A binder for this site on a 2OG-Fe(II) oxygenase has to cover the greasy side chains of several strands and their neighbouring loops, while accommodating the polar groups among them. Burying hydrocarbon is generally favourable, but burying a polar group without a partner carries a cost.

The target sequence is: MRKLWHWQDGRQGTGYRIFTMLNSQLLNMDCHLIRYGVGSSIPPHVDPVIEGYGHFRLNIELKAPKKGGELVCEKSLFRWRGINYFRPDLVTHSVTKVEEGVRYVLSIGWKRKLKQ

The starting design, a helical minibinder of 67 residues, is: QLLALFIAAVLEMKEVLRENEDDEEARRKVARIYRRFLAEVLGLDDDEVDDFLAANGADYDDDDDDQ

Predicted complex (target, then binder):
């Protein structure tokens, strides 16, 4: 479990840090503030979920870096400016290296049992 | 109403992050905005927000952070 109300390094060791504000199994929801400093990136990946469930994620870029740190997402349910709503369990996504400045993202996810 | 409260919170978080260069101060300010949002959406006072977070947030854990 991640500690609430403290910055923690991402487990991939790629330079991003996570501040967890909600992680509820009762609601199947989480909410994080993610900070990407210079040199931070996230390689292309998919985040699998437990069979029978779907994972939906809303990422809102609160602050863009001056250079780099761009979201790459194979397919979005909705994407507009700094907002990306997508299925991290189905589509490949990544963040390019932050070359200058800092990127902050508010990330809200929920997991739902798929029908039938 | 939920959407309006959410948009207001997001805009306030953006402003705080624009103005702050200190990560810990930015974290504290974002956390305060988030707690206020929860209190308003759920109709909770401060103690009830704490109870909600304890029931629906991550417990404190001794995760080792590699820094």
């Amino acid at each position: 479990m991640r500690k609430l109300w403290h910055w923690q390094d991402g487990r991939q060791g790629t330079g991003y840090r996570i501040f967890t504000m909600l992680n509820s199994q009762l609601l199947n929801m989480d909410c994080h503030l993610i900070r990407y400093g210079v040199g931070s990136s996230i390689p292309p990946h998919v985040d699998p979920v437990i069979e029978g469930y779907g994972h939906f994620r809303l990422n809102i870029e609160l602050k863009a870096p001056k250079k780099g740190g761009e979201l790459v997402c194979e397919k979005s349910l909705f994407r507009w400016r700094g907002i990306n709503y997508f299925r991290p369990d189905l589509v490949t996504h990544s963040v390019t290296k932050v070359e200058e400045g800092v990127r902050y993202v508010l990330s809200i996810g929920w997991k739902r049992k798929l029908k039938q | 109403q939920l959407l309006a409260l959410f948009i207001a919170a997001v805009l306030e978080m953006k402003e705080v992050l624009r103005e702050n260069e200190d990560d810990e101060e930015a974290r504290r300010k974002v956390a305060r905005i988030y707690r206020r949002f929860l209190a308003e959406v759920l109709g909770l006072d401060d103690d009830e927000v704490d109870d909600f977070l304890a029931a629906n947030g991550a417990d404190y854990d001794d995760d080792d952070d590699d820094q």

All structures and effects described here come from computation, and none from experiment. Every swap is in the binder, and the starting design serves as the first lead.

We begin with Asn56→His in helix 3. The asparagine pairs its backbone with target Asn23 and Ser24, and its contacts with Ser24 include a further hydrogen bond. Set against the starting design, this mutant is a stronger predicted binder, and it becomes the current lead. Histidine keeps those bonds and also reaches target Leu26 and Leu27. Its ring probably covers greasy loop surface that the smaller amide leaves exposed.

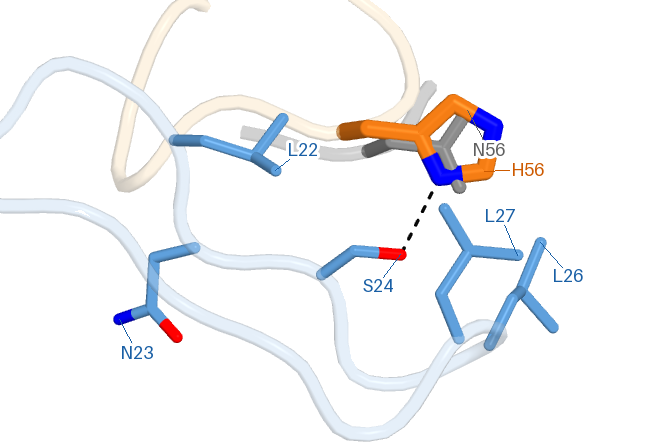
Asn56→His near target Asn23, Ser24, Leu26 and Leu27, with the old side chain gray, the new one orange and target residues blue. These views use one predicted model apiece and draw its polar contacts as dashes; the discussion ignores those that don't recur across predictions.

Next comes Phe6→Tyr + Asp66→Asn. Phe6, in helix 1, rests on target Ile60, Leu106 and Ile108, while Asp66 in the tail has no steady partner. In the model, this mutant performs worse than the current lead. Tyr6 loses Leu106, and Asn66 remains free. A hydroxyl may suit this oily patch poorly, though the swaps are not tested separately.

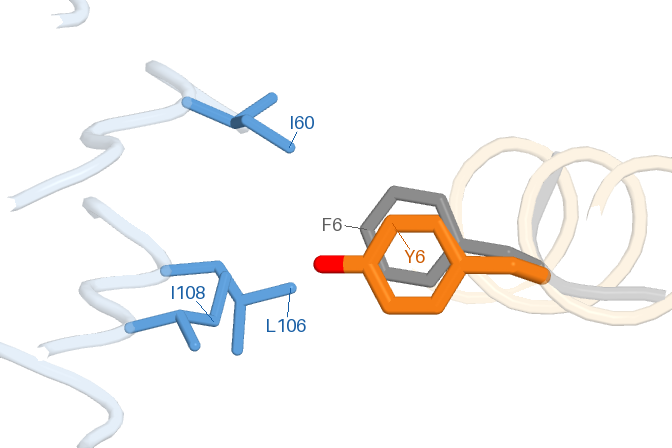
Phe6→Tyr beside target Ile60, Leu106 and Ile108.

Lys14→Tyr changes a helix 1 residue that lies against target Leu62. Once it is introduced, the predicted interaction weakens sharply. No reliable bound arrangement emerges, so there are no new contacts to read. A rigid ring may be a poor substitute for lysine's flexible, charged chain.

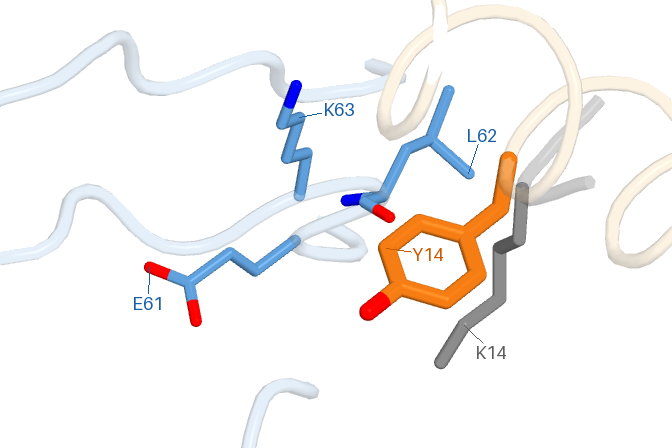
Lys14→Tyr, overlaid on the earlier pose, near target Glu61, Leu62 and Lys63.

In Leu17→Ala + Glu24→Asp, the helix 1 leucine contacts target Leu62 and Tyr104 and hydrogen-bonds through backbone to Lys63. Glu24, in helix 2, grazes target Trp7. With these swaps, the binder is expected to grip about as well as before, and the lead is unchanged. Ala17 retains Leu62 and Tyr104 without the hydrogen bond, and Asp24 still grazes Trp7. Leucine's full bulk seems dispensable here.

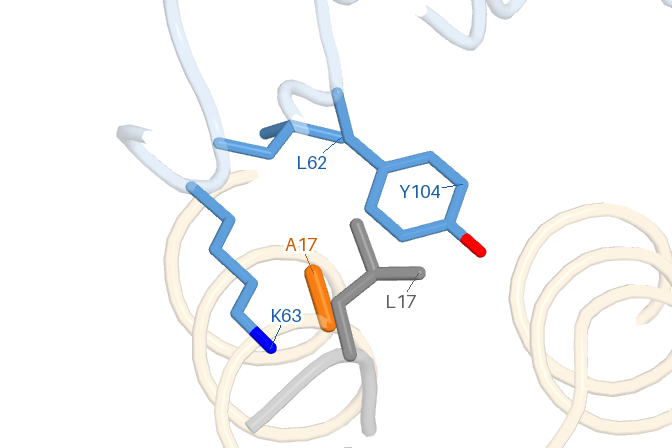
Leu17→Ala beside target Leu62, Lys63 and Tyr104.

Tyr60→Val alters a binder loop residue that only brushes target Leu4. Our model suggests that it hinders recognition. Valine skims target Arg2 and Trp5, and binder Phe52 settles on target Leu22. These contacts do not explain the loss.

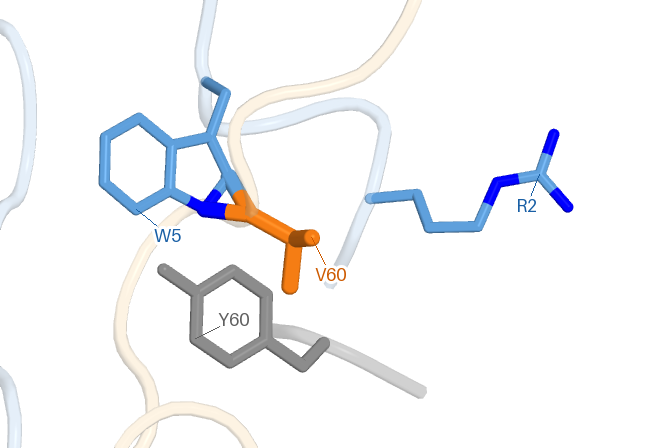
Tyr60→Val near target Arg2 and Trp5, with the old binder overlaid on the new pose.

Ala58→Ser + Asp63→Glu lies in the same trailing loop, where Ala58 touches target Leu4 and Asp63 has no lasting contact. The pair leaves predicted binding essentially unaltered and is not kept. The binder shifts: Ser58 hydrogen-bonds to the backbone of target Asn23, Glu63 forms a salt bridge with target Arg11, and Gln67 meets target Phe86. Such exposed contacts may barely repay the water and flexibility they cost.

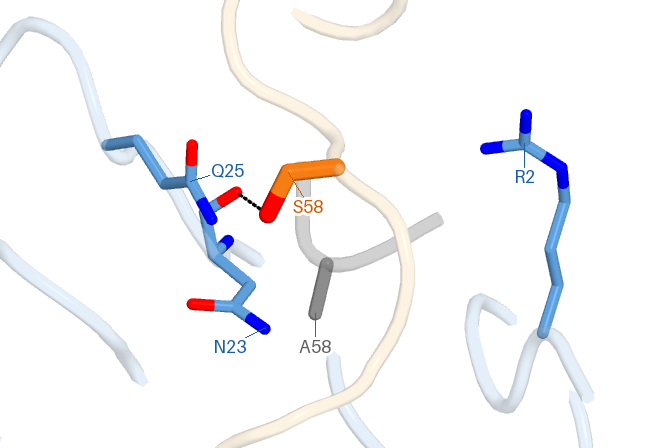
Ala58→Ser near target Arg2, Asn23 and Gln25, with the old binder overlaid on the new pose.

Phe6→Met + Met13→Ser returns to helix 1, where Phe6 covers target Ile60, Leu106 and Ile108, and Met13 covers Leu62 and Leu106. Compared with the current lead, this is a far weaker predicted binder, with no dependable placement. Together the swaps probably remove too much hydrophobic surface, but neither can be blamed alone.

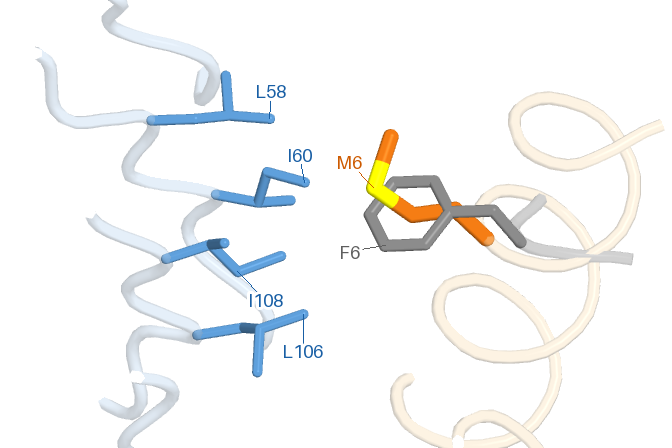
Phe6→Met near target Leu58, Ile60, Leu106 and Ile108.

Lys14→Ser puts a small polar group where lysine meets target Leu62. The mutant is computed to perform far worse than the current lead, and its position on the target is uncertain. Since both a ring and a short side chain fare badly, lysine's flexible reach, charge or greater liking for helices may matter.

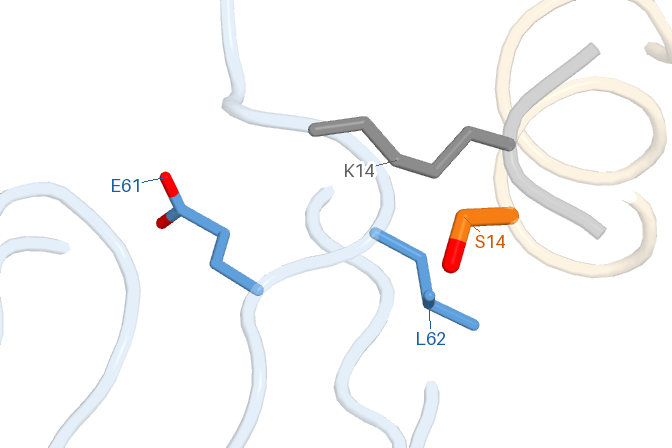
Lys14→Ser, overlaid on the earlier pose, near target Glu61 and Leu62.

Val10→Phe + Met13→Phe replaces helix 1 residues that touch target Ile60 and the Leu62–Leu106 patch, respectively. With both introduced, the modelled interaction weakens greatly, and no convincing complex forms. Rings one helical turn apart may overcrowd this surface, however greasy it is.

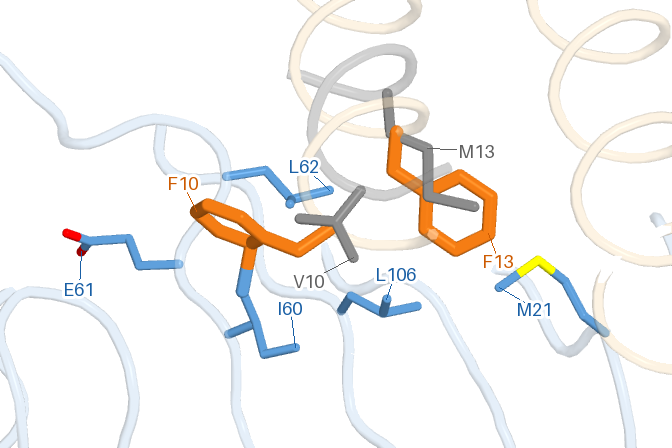
Val10→Phe + Met13→Phe near target Met21, Ile60, Glu61, Leu62 and Leu106.

Asp23→Asn removes a charge from helix 2, where aspartate forms a salt bridge with target Arg35 and a hydrogen bond with Tyr104. The predicted grip is much worse, and the binder finds no trustworthy pose. Asparagine may give up the ionic attraction while offering nothing in exchange, which leaves open whether charge itself is required.

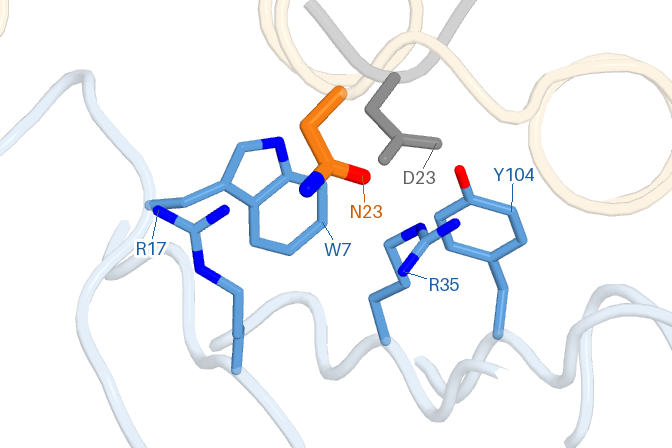
Asp23→Asn, overlaid on the earlier pose, near target Trp7, Arg17, Arg35 and Tyr104.

In Phe52→Trp + Asp66→Glu, the helix 3 phenylalanine lightly touches target Leu22 and Leu27, and Asp66 is unengaged. The model indicates poorer recognition. Trp52 presses on both leucines and Glu66 stays free, but the binder moves and His56 loses target Leu26. The larger ring may gain its contacts at a neighbour's expense.

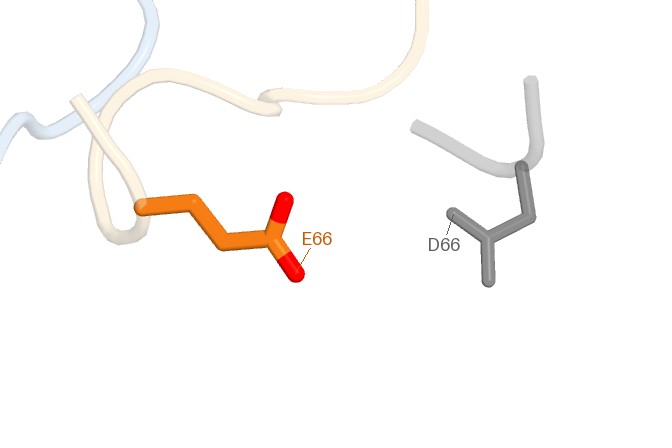
Asp66→Glu, with the old binder overlaid on the new pose and no target residue close enough to draw.

Asp23→Pro + Asp59→Ala replaces the aspartate bonded to target Arg35 and Tyr104, along with a loop aspartate resting on target Leu4. This pair boosts predicted binding, and the mutant becomes the current lead, still carrying His56. In a shifted pose, Pro23 lies against target Trp7 and Arg35 and makes a backbone hydrogen bond to Trp7, while Ala59 hardly reaches Leu4. Binder Tyr34 gains target Trp5, and Phe52 gains target Leu22. The salt bridge is thus replaceable in the model. Proline may compensate through packing and by stiffening the start of helix 2, although Ala59 could share the credit.

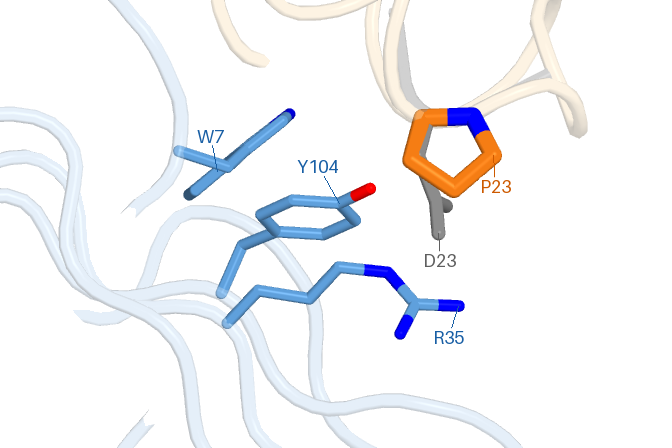
Asp23→Pro beside target Trp7, Arg35 and Tyr104.

Ala31→Ile + Phe52→Tyr enlarges a helix 2 residue nestled against target Trp5 and Phe19, and adds a hydroxyl to the ring on target Leu22. Beside the current lead, this is a much weaker predicted binder. Ile31 keeps its partners, but the pose changes, Tyr52 only skims target Leu27, and binder Asp61 meets target Lys3. Crowding at position 31, polarity at 52, or both could be responsible.

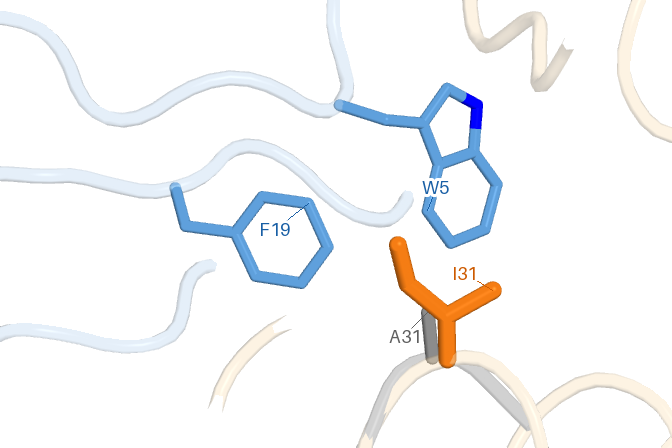
Ala31→Ile beside target Trp5 and Phe19.

Gly57→Asp adds a side chain just after helix 3, where glycine makes faint contact with target Leu22 and Asn23. The mutant is predicted to perform far worse than the current lead. Asp57 meets target Leu4, while binder Pro23 loses its packing on target Trp7 and Arg27 loses its packing on target Trp5 and His6. Glycine may permit a backbone turn that aspartate strains.

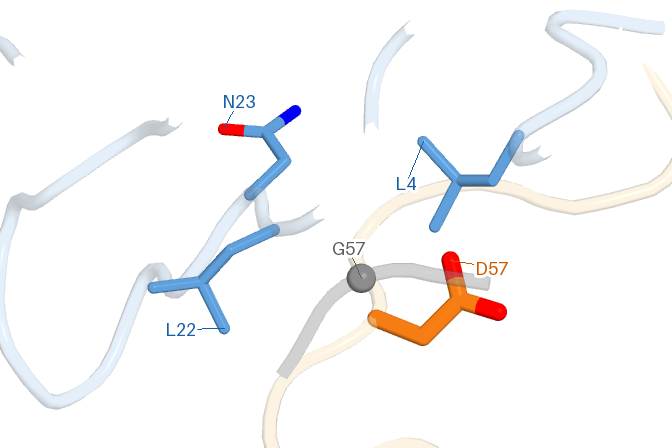
Gly57→Asp near target Leu4, Leu22 and Asn23.

Arg27→Met + Arg35→Gln changes helix 2 of the binder. Arg27 hydrogen-bonds to the backbone of target Trp5 and lies along Trp5, His6, Trp7 and Phe19, whereas binder Arg35 just brushes Trp5. With both swaps in place, the computed interaction weakens. Met27 keeps the packing without the hydrogen bond, and Gln35 leans on Trp5. As the binder shifts, Tyr34 trades target Trp5 and its bond to Met21 for Leu22 and Cys31, and Leu53 also leaves Trp5. Arg27's hydrogen bond may help hold the helix in register, though its role is not isolated.

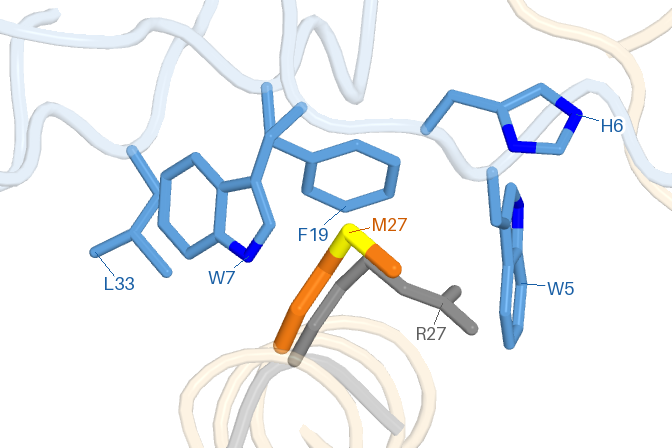
Arg27→Met near target Trp5, His6, Trp7, Phe19 and Leu33.

Glu24→Ser shortens the helix 2 residue that grazes target Trp7. The expected grip is far worse, with no credible bound pose. So light a contact cannot explain this. Since aspartate was tolerated in an earlier double mutant, negative charge may matter here.

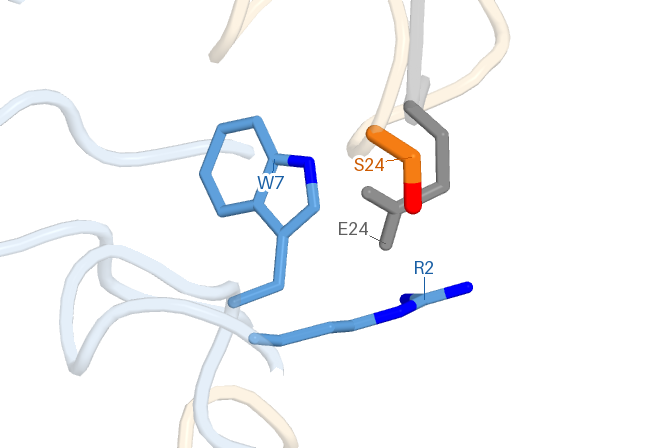
Glu24→Ser, overlaid on the earlier pose, near target Arg2 and Trp7.

The best design overall carries Asp23→Pro + Asn56→His + Asp59→Ala. It is predicted to bind far better than the start, through a confidently modelled interface.

Its sequence is: QLLALFIAAVLEMKEVLRENEDPEEARRKVARIYRRFLAEVLGLDDDEVDDFLAAHGAAYDDDDDDQ

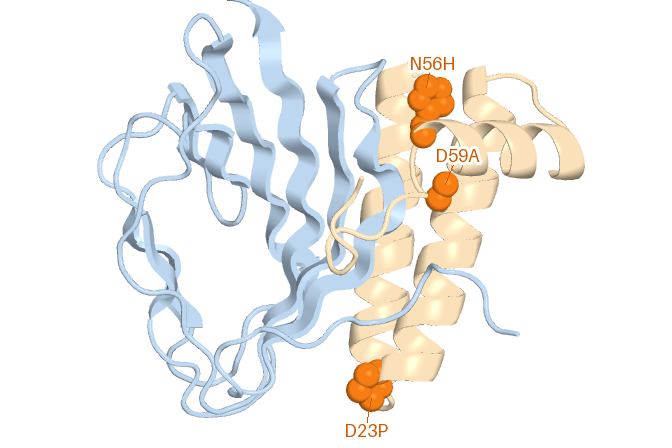
The final complex, with the target pale blue, the binder pale orange and the side chains that differ from the start as orange spheres.

The predictions favor closely fitted hydrophobic packing, held in place by hydrogen bonds to the target's backbone. On helix 1, they favor Phe6 over target Ile60 and Ile108, with Met13 and Lys14 over Leu62, while position 17 can be smaller. On helix 2, they favor Pro23 by target Trp7 (tested only with Ala59), an acidic residue at 24, and Arg27, a small Ala31 and Tyr34 around target Trp5. On helix 3, they favor Phe52 on target Leu22, Leu53 on Trp5 and His56 reaching Leu26 and Leu27, with Gly57 and Tyr60 retained beyond it. They discourage asparagine at 23 and, on the evidence of paired swaps, extra bulk or hydroxyls in the snug greasy patches. New polar contacts from the tail bring no predicted gain.